# Shaping an antibody interface against penicillin-binding protein 1C

The target sequence, from penicillin-binding protein 1C of Enterobacteriaceae: MPAASDHCPPLQGNDAAPLMLSGVRDGAVIRQLPGQENVTLPVSTTGGKGRRWWFLNGEPVNGENNRLSLLLNIAGRYQLVVMDESGLVAAVNFELIR

The starting binder, an antibody Fv: VH: QVQLQESGPGLVKPSQTLSLTCSFSGFSLNTGNILVGWIRQPSGKGLEWLAYILSNVPDGYNPSLKSRLTISKDTSKNQVSLKITSVTAADTAVYFCARSNLLGIGYWGQGTLVTVSS VL: DIQMTQSTSSLSASVGDRVTITCRASQRINNLLAWYQQKPGKAVKLLIYYASTLQSGVPSRFSGSGSGTDYTLTISSLQQEDFATYFCQQSYILPFTFGQGTKLEIK

Here is the predicted structure of the unmutated complex.
Amino acid sequence: MPAASDHCPPLQGNDAAPLMLSGVRDGAVIRQLPGQENVTLPVSTTGGKGRRWWFLNGEPVNGENNRLSLLLNIAGRYQLVVMDESGLVAAVNFELIR
Amino acid sequence: QVQLQESGPGLVKPSQTLSLTCSFSGFSLNTGNILVGWIRQPSGKGLEWLAYILSNVPDGYNPSLKSRLTISKDTSKNQVSLKITSVTAADTAVYFCARSNLLGIGYWGQGTLVTVSS
Amino acid sequence: DIQMTQSTSSLSASVGDRVTITCRASQRINNLLAWYQQKPGKAVKLLIYYASTLQSGVPSRFSGSGSGTDYTLTISSLQQEDFATYFCQQSYILPFTFGQGTKLEIK
């Protein structure tokens, strides 16, 4: 079932399947465990089509196909954004705490 | 420091082609997924997104204007250009060059006024 | 295309007032909504993105809220420099369309 379980069906406007982020939810708080140098956060998309363009905190990052593996070592707030070839955008805010 | 600056003709006669150039600094279109685009604002009216370049993909255009728009880039000169063919008085506007991170347009040029008049 | 509607085209207020500007999307946009300030002779300034995230360097008297199709920009105590035109913009799907603007004027 879709990763964003609280999404409504797409509205009018001839949209394809909505672009959704999986692997992290909007508003998530992720704790870095004692002894962990880095947190690896695998994320992916469902829906949408074609290539993806990814941004973390406003800066471009490179993923592969529908997937991106984030390597995080600085506590704080993060904003992940992705766009597909049709111009649909998905985004989540999350936080890393120690 | 990211900066963008528009240059344009000021005055264009109806039926001619309007050509605009955006010169930018502080980033390069050779790197990453950079979205640079053109937005216009007729006097006293709202903002209208016209066209964009996103690195390594086909250029995007406002569908209502697509047949008259051509966006192009010159990565060696750090420039993005827009042409609008067959202009009319409706094309009179301030034209902005802008860079977006998909959530917001954080970097705007100051805008350049183009008047279409006989 | 997603139509963005700012139902108030002009709003008069005094320094110190709390001002609320509204914006409605023609469909749900999942908080992918930005607010801009425009003053004559100045570059357009991003205030808020993702509905409620304040852009760096923007005074804390500005805030954004809303969800689904209905969004608001609030100025908690209006300052002289805040008289400007304010635009919303959806960033959910290209083309990233704008509202028509709300001009905030001194009373």
């Amino acid at each position: 079932m879709p990763a964003a379980s609280d999404h409504c069906p797409p509205l009018q406007g001839n949209d394809a399947a909505p672009l959704m982020l999986s692997g992290v939810r909007d508003g998530a708080v992720i704790r870095q465990l004692p002894g962990q140098e880095n947190v690896t956060l695998p994320v992916s998309t469902t829906g949408g089509k074609g290539r993806r363009w990814w941004f973390l905190n406003g800066e471009p990052v490179n993923g592969e196909n529908n997937r991106l593996s984030l390597l995080l070592n600085i506590a704080g707030r993060y904003q992940l954004v992705v766009m597909d070839e049709s111009g649909l955008v998905a985004a989540v805010n999350f936080e890393l705490i120690r | 420091q990211v900066q963008l600056q528009e240059s344009g003709p000021g005055l264009v006669k109806p039926s001619q082609t309007l050509s605009l150039t955006c010169s930018f600094s502080g980033f390069s279109l050779n790197t990453g997924n950079i979205l640079v685009g053109w937005i216009r604002q007729p006097s006293g009216k709202g903002l209208e997104w016209l066209a964009y370049i996103l690195s390594n993909v086909p250029d995007g255009y406002n569908p209502s204007l697509k047949s008259r728009l051509t966006i192009s880039k010159d990565t060696s000169k750090n420039q993005v250009s827009l042409k609008i063919t067959s202009v009319t008085a409706a094309d009179t506007a301030v034209y902005f060059c802008a860079r977006s991170n998909l959530l917001g347009i954080g970097y705007w040029g100051q805008g350049t006024l183009v008047t279409v008049s006989s | 295309d997603i139509q963005m509607t700012q139902s108030t085209s002009s709003l008069s207020a005094s320094v110190g007032d709390r001002v609320t500007i509204t914006c409605r999307a023609s469909q749900r946009i999942n908080n992918l909504l930005a607010w801009y300030q425009q003053k004559p002779g100045k570059a357009v300034k991003l205030l808020i993105y993702y509905a409620s995230t304040l852009q760096s360097g923007v005074p804390s008297r500005f805030s954004g809220s809303g969800s689904g199709t209905d969004y608001t920009l609030t100025i908690s105590s209006l300052q002289q420099e805040d008289f400007a035109t304010y635009f919303c913009q959806q960033s959910y799907i290209l083309p990233f369309t704008f509202g028509q603007g709300t001009k905030l004027e001194i009373k």

The site is a largely hydrophobic face of target strands, including Trp53, Phe55, Val81, Met83 and Val89, bordered by loops. The heavy chain covers the region around target Phe55 and Val81, while the light chain follows the strand from target Gly87 to Asn93.

Nothing here is measured: both the structures and the outcomes are computed predictions. Residues are numbered sequentially along each chain, rather than by an antibody convention. Each trial is compared with the working design, the best variant up to that point.

## The central patch and the loops around it

With heavy-chain L102V and light-chain Y50A in place, the target is predicted to be engaged far worse than by the starting design. Heavy-chain Leu102, in CDR-H3, rests against target Phe55, Val81 and Met83. Light-chain Tyr50, in CDR-L2, touches target Asn93 and hydrogen-bonds to target Asp26 and the Ala91 backbone. Shrinking both plausibly sacrifices packing and polar bonds, though the variant has no reliable pose to confirm it.

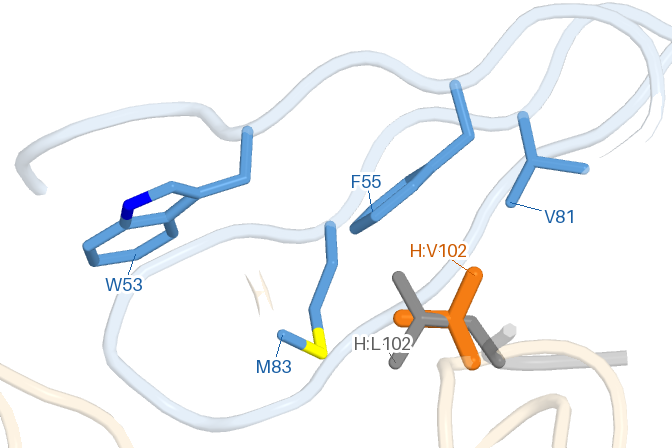
Heavy-chain L102V, with the old side chain gray, the new one orange, and target Trp53, Phe55, Val81 and Met83 blue. Only one of the repeated predictions is pictured each time, with dashes for its possible hydrogen bonds; some don't hold up in repeat predictions, and the text doesn't count them.

The model says heavy-chain I34L with light-chain L32V weakens the interface. Heavy-chain Ile34, in CDR-H1, has no steady target contact, whereas light-chain Leu32, in CDR-L1, leans on target Val89. Valine may be too short to reach, but the new contacts are uncertain.

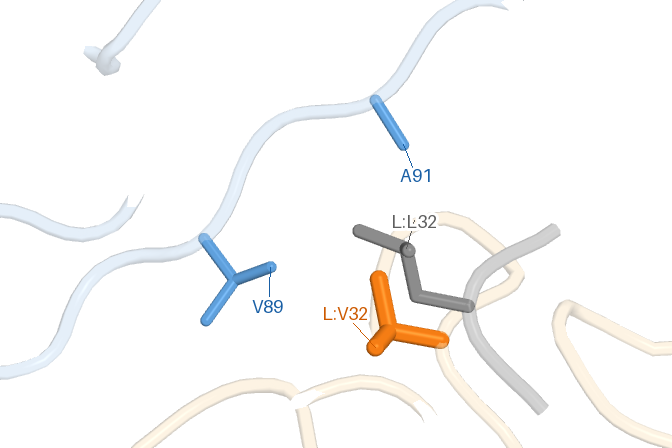
Light-chain L32V beside target Val89 and Ala91.

With heavy-chain G32V and light-chain L32W in place, the modelled binder appears to fall far below the working design. Heavy-chain Gly32, in CDR-H1, only grazes target Pro60. The variant cannot be placed confidently. Valine could restrict the heavy-chain loop's shape, and tryptophan could crowd target Val89.

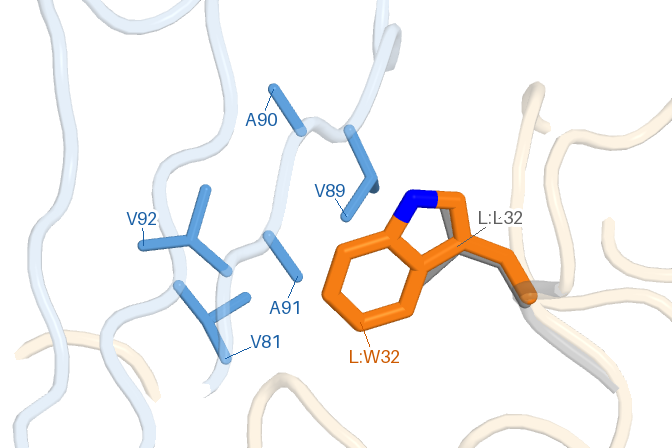
Light-chain L32W, laid onto the earlier design's pose, near target Val81, Val89 and Ala91.

Next, heavy-chain L103M with light-chain F96L versus the working design: the variant is predicted to bind much more weakly. Heavy-chain Leu103, in CDR-H3, meets target Gln79 and Val81, and light-chain Phe96, in CDR-L3, meets target Val89. No dependable pose emerges, but since both replacements are hydrophobic, shape probably matters too.

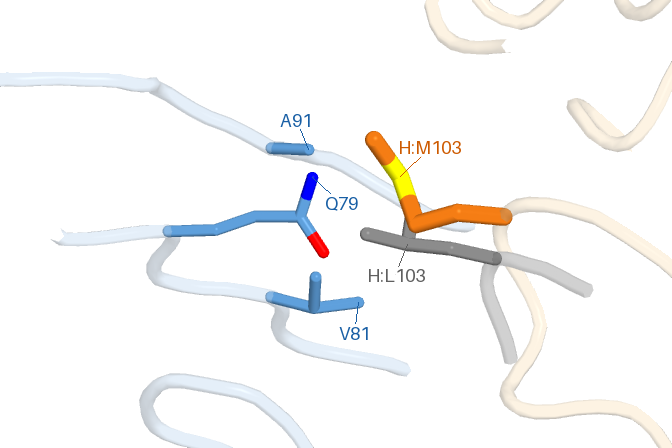
Heavy-chain L103M with target Gln79, Val81 and Ala91.

All told, the light-chain Y49F/Y50F variant is expected to bind the target more weakly. Each substitution removes a hydroxyl. Light-chain Tyr49, in the framework, merely brushes target Gln79, so its neighbor's lost hydrogen bonding is the likelier cause, although the new arrangement is unresolved.

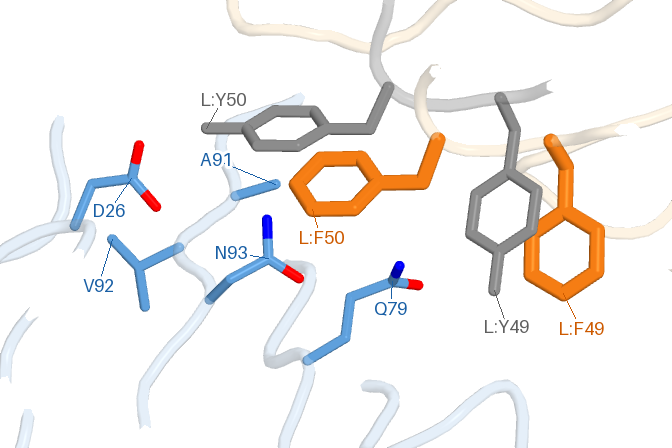
Light-chain Y49F/Y50F near target Asp26, Gln79, Ala91 and Asn93.

The binder with heavy-chain L102W and light-chain S91L is predicted to underperform the working design. Heavy-chain Leu102 already lies against the hydrophobic patch, and light-chain Ser91, in CDR-L3, just reaches target Val89. Larger side chains may overfill this space, but the pose is too uncertain to tell. The starting sequence remains the working design.

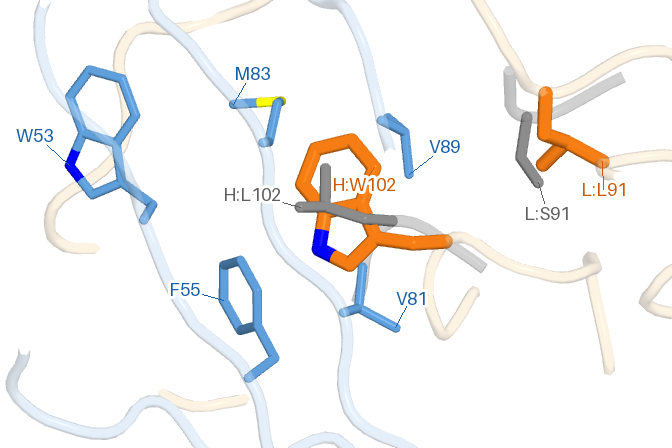
Heavy-chain L102W and light-chain S91L with target Phe55, Val81, Met83 and Val89.

## CDR-H1 and the light-chain edge

With heavy-chain N33D and light-chain Y92Q in place, the target is predicted to be engaged better than by the working design. Heavy-chain Asn33 only skims target Phe55 and Pro60, whereas the aspartate forms a salt bridge with target Arg51 and lies against target Trp53. In CDR-L3, light-chain Gln92 gives up tyrosine's packing on target Leu88, keeps the backbone pairing with target Val89 and adds another hydrogen bond to that backbone.

The pose shifts, bringing heavy-chain Ile34 onto target Pro60 and taking heavy-chain Val57 off target Trp53. Either new polar contact could contribute, and both substitutions carry forward.

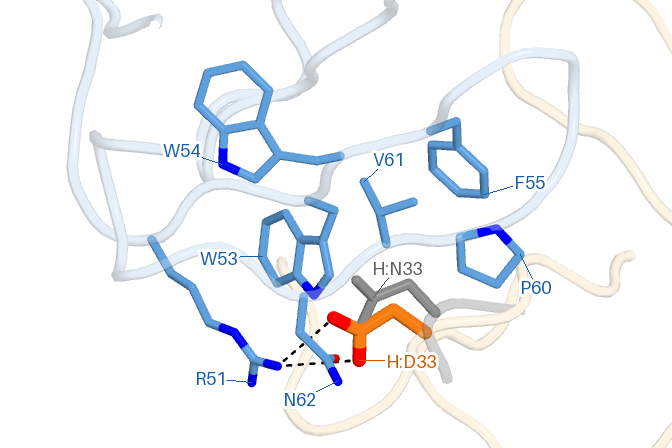
Heavy-chain N33D among target Arg51, Trp53, Phe55 and Pro60.

The model says light-chain Y50I/I93W greatly weakens the interface. Light-chain Ile50 loses tyrosine's hydrogen bonds and scarcely reaches target Gln79 and Asn93. In CDR-L3, light-chain Trp93 retains contact with target Leu88 and hydrogen-bonds to the target Ser86 backbone. The binder also shifts, pulling heavy-chain Asp33 and Leu54 off target Trp53. The losses apparently outweigh the gains.

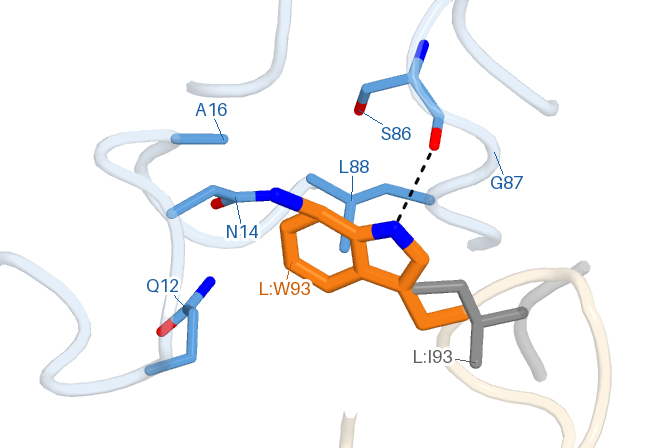
Light-chain I93W near target Ser86, Gly87 and Leu88.

With heavy-chain S55N and light-chain Y50H in place, the modelled binder appears to roughly match the working design. Heavy-chain position 55, in CDR-H2, stays at the fringe of target Arg51 and Trp53. Light-chain His50 loses target Asp26 but still packs against target Ala91 and now hydrogen-bonds to target Asn93, suggesting that another polar ring can serve here. Neither substitution is kept.

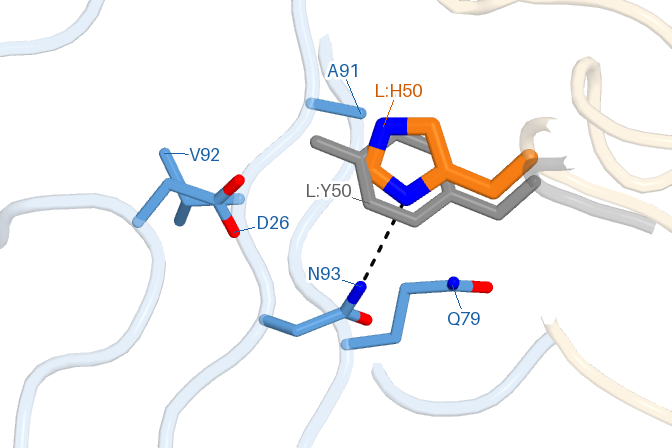
Light-chain Y50H with target Asp26, Ala91 and Asn93.

## CDR-H2, CDR-L3 and their neighbors

Now, heavy-chain P58H with light-chain I93N versus the working design: the variant is predicted to bind more tightly. Heavy-chain Pro58, in CDR-H2, has no lasting contact, while histidine reaches target Trp53 and Glu85. Light-chain Asn93 touches target Leu88, as isoleucine does. The pose shifts, moving heavy-chain Asp33 from target Trp53 to target Phe55 and Gly58. Histidine's added contacts may explain the gain, but this trial does not isolate them. Both substitutions join the working design.

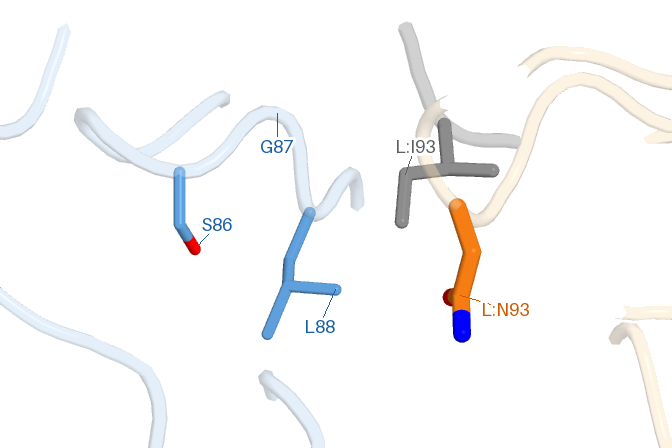
Light-chain I93N beside target Ser86, Gly87 and Leu88.

All told, the variant with heavy-chain L103M and light-chain Q92W is expected to bind far more weakly. It has no trustworthy pose. Flexible methionine may fit target Gln79 and Val81 less snugly than leucine, while bulky tryptophan could disturb the backbone pairing with target Val89.

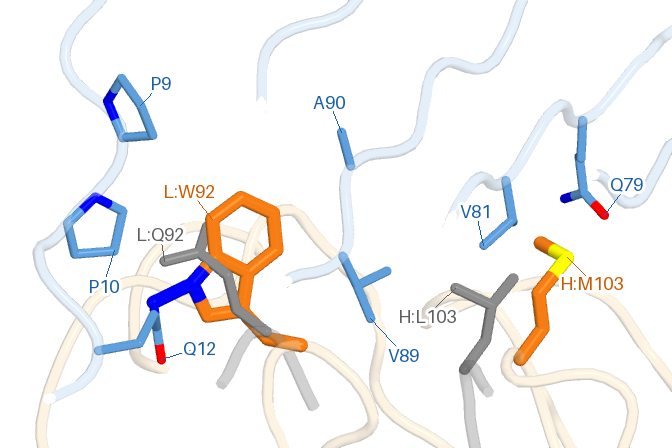
Light-chain Q92W and heavy-chain L103M with target Gln79, Val81 and Val89.

The binder with heavy-chain G32N/H58M is predicted to underperform the working design by a wide margin. Heavy-chain position 32 stays peripheral, and heavy-chain Met58 keeps target Trp53 and Glu85 while adding target Met83. Heavy-chain Tyr52 loses that methionine, and heavy-chain Asp33 trades target Phe55 and Gly58 for Trp53. These exchanges do not readily explain so large a drop. Glycine's backbone freedom may matter.

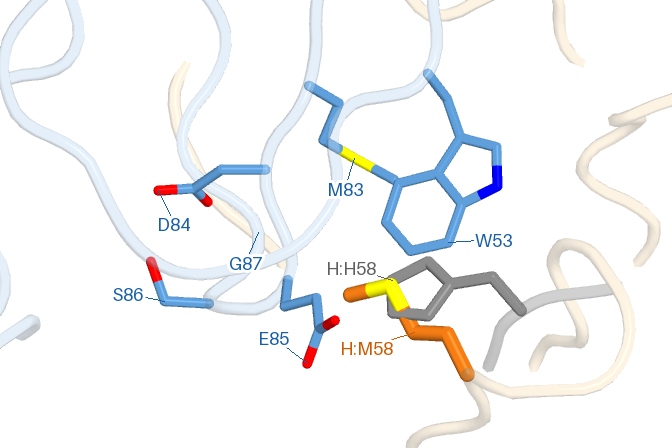
Heavy-chain H58M near target Trp53, Met83 and Glu85.

With heavy-chain G32D/Y52R in place, the target is predicted to be engaged far worse than by the working design. Aspartate replaces a glycine close to target Phe55, Gly58 and Pro60, and arginine replaces a CDR-H2 ring resting on target Met83. Charges may be costly beside these nonpolar surfaces, though the variant's placement is unclear.

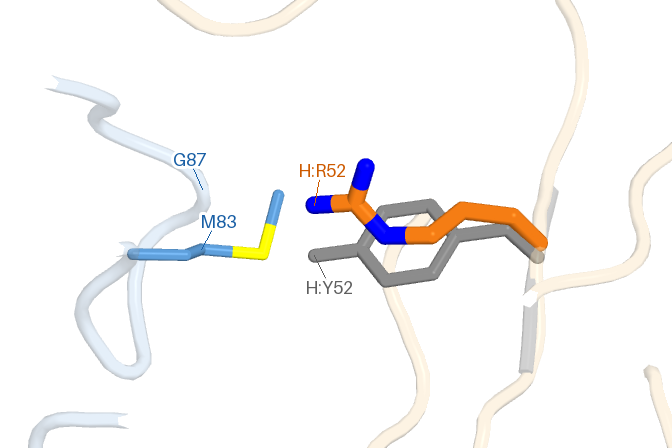
Heavy-chain Y52R, laid onto the earlier design's pose, beside target Met83 and Gly87.

The model says heavy-chain L54A with light-chain N93L strengthens the interface. In CDR-H2, alanine gives up leucine's contacts with target Trp53 and Phe55, but heavy-chain Asn56 and Val57 now reach that phenylalanine, and the asparagine also meets target Pro60. Heavy-chain Tyr52 and His58 lose target Met83 and Glu85, respectively. The smaller residue may let the loop settle differently, while light-chain Leu93 offers target Leu88 a more hydrophobic partner. Both substitutions carry forward.

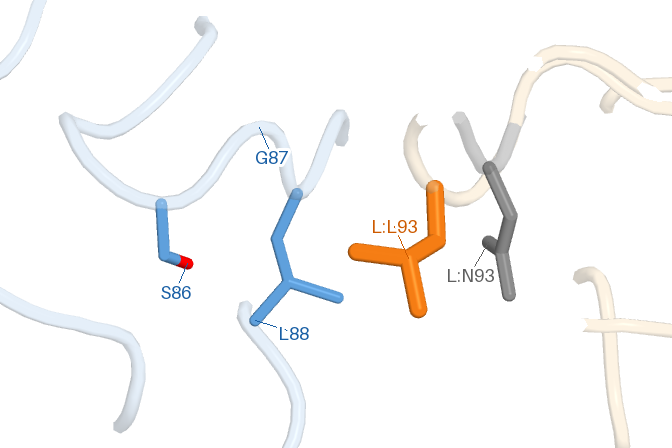
Light-chain N93L with target Ser86, Gly87 and Leu88.

With heavy-chain H58P and light-chain Q92N in place, the modelled binder appears about level with the working design. Proline keeps target Trp53 but exchanges histidine's contacts with target Met83 and the Asp84 backbone for target Cys8 and Leu11. Heavy-chain Asp59 and Tyr61 gain backbone hydrogen bonds to target Leu11, perhaps compensating. Light-chain Asn92 preserves both bonds to target Val89. Neither substitution is adopted.

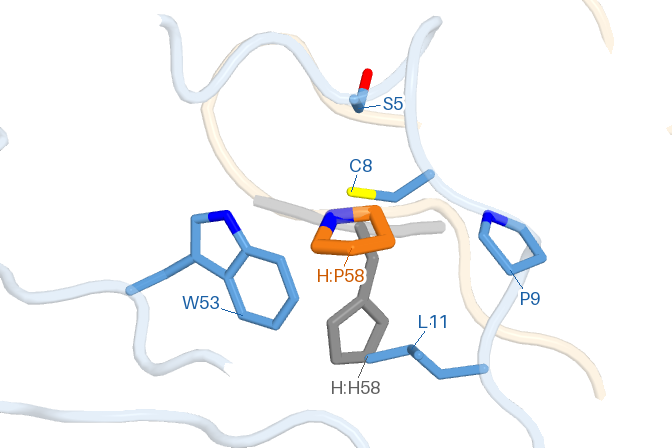
Heavy-chain H58P, with the old binder laid onto the new pose, near target Cys8, Leu11 and Trp53.

## What this target wants from a binder

The best design overall carries heavy-chain N33D/L54A/P58H and light-chain Y92Q/I93L. It has a confidently modelled interface and is predicted to bind far better than the start.

Its sequence: VH: QVQLQESGPGLVKPSQTLSLTCSFSGFSLNTGDILVGWIRQPSGKGLEWLAYIASNVHDGYNPSLKSRLTISKDTSKNQVSLKITSVTAADTAVYFCARSNLLGIGYWGQGTLVTVSS VL: DIQMTQSTSSLSASVGDRVTITCRASQRINNLLAWYQQKPGKAVKLLIYYASTLQSGVPSRFSGSGSGTDYTLTISSLQQEDFATYFCQQSQLLPFTFGQGTKLEIK

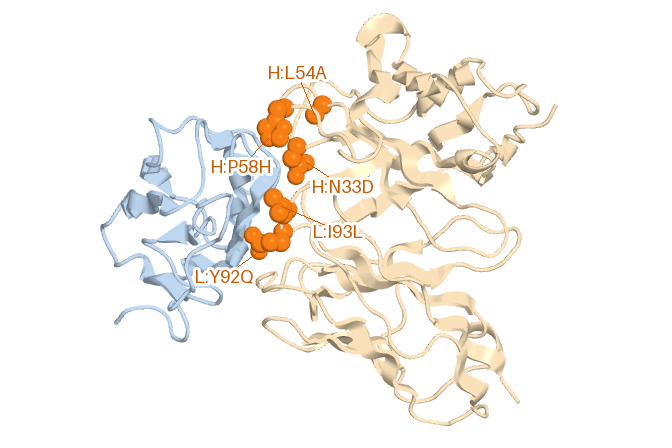
The final complex, with the target pale blue, the binder pale orange and side chains that differ from the start as orange spheres.

Because substitutions come in pairs, preferences at single positions are inferences. The predictions favor a closely fitted hydrophobic center: heavy-chain Leu102 and Leu103 around target Val81, and light-chain Leu32 and Phe96 on target Val89.

Along the edge, they favor a hydrogen-bonding ring at light-chain position 50, an amide at 92 and leucine at 93, with the backbones of light-chain positions 92 and 94 paired to target Val89 and Gly87. On the heavy chain, they favor Asp33 and a small residue at 54, with Asn56 and Val57 covering target Phe55. Heavy-chain position 58 can meet target Trp53 with histidine or, in the final setting, proline.

The predictions argue against resizing the central hydrophobic residues, removing the polar group at light-chain position 50, replacing heavy-chain Gly32, or putting arginine at heavy-chain position 52.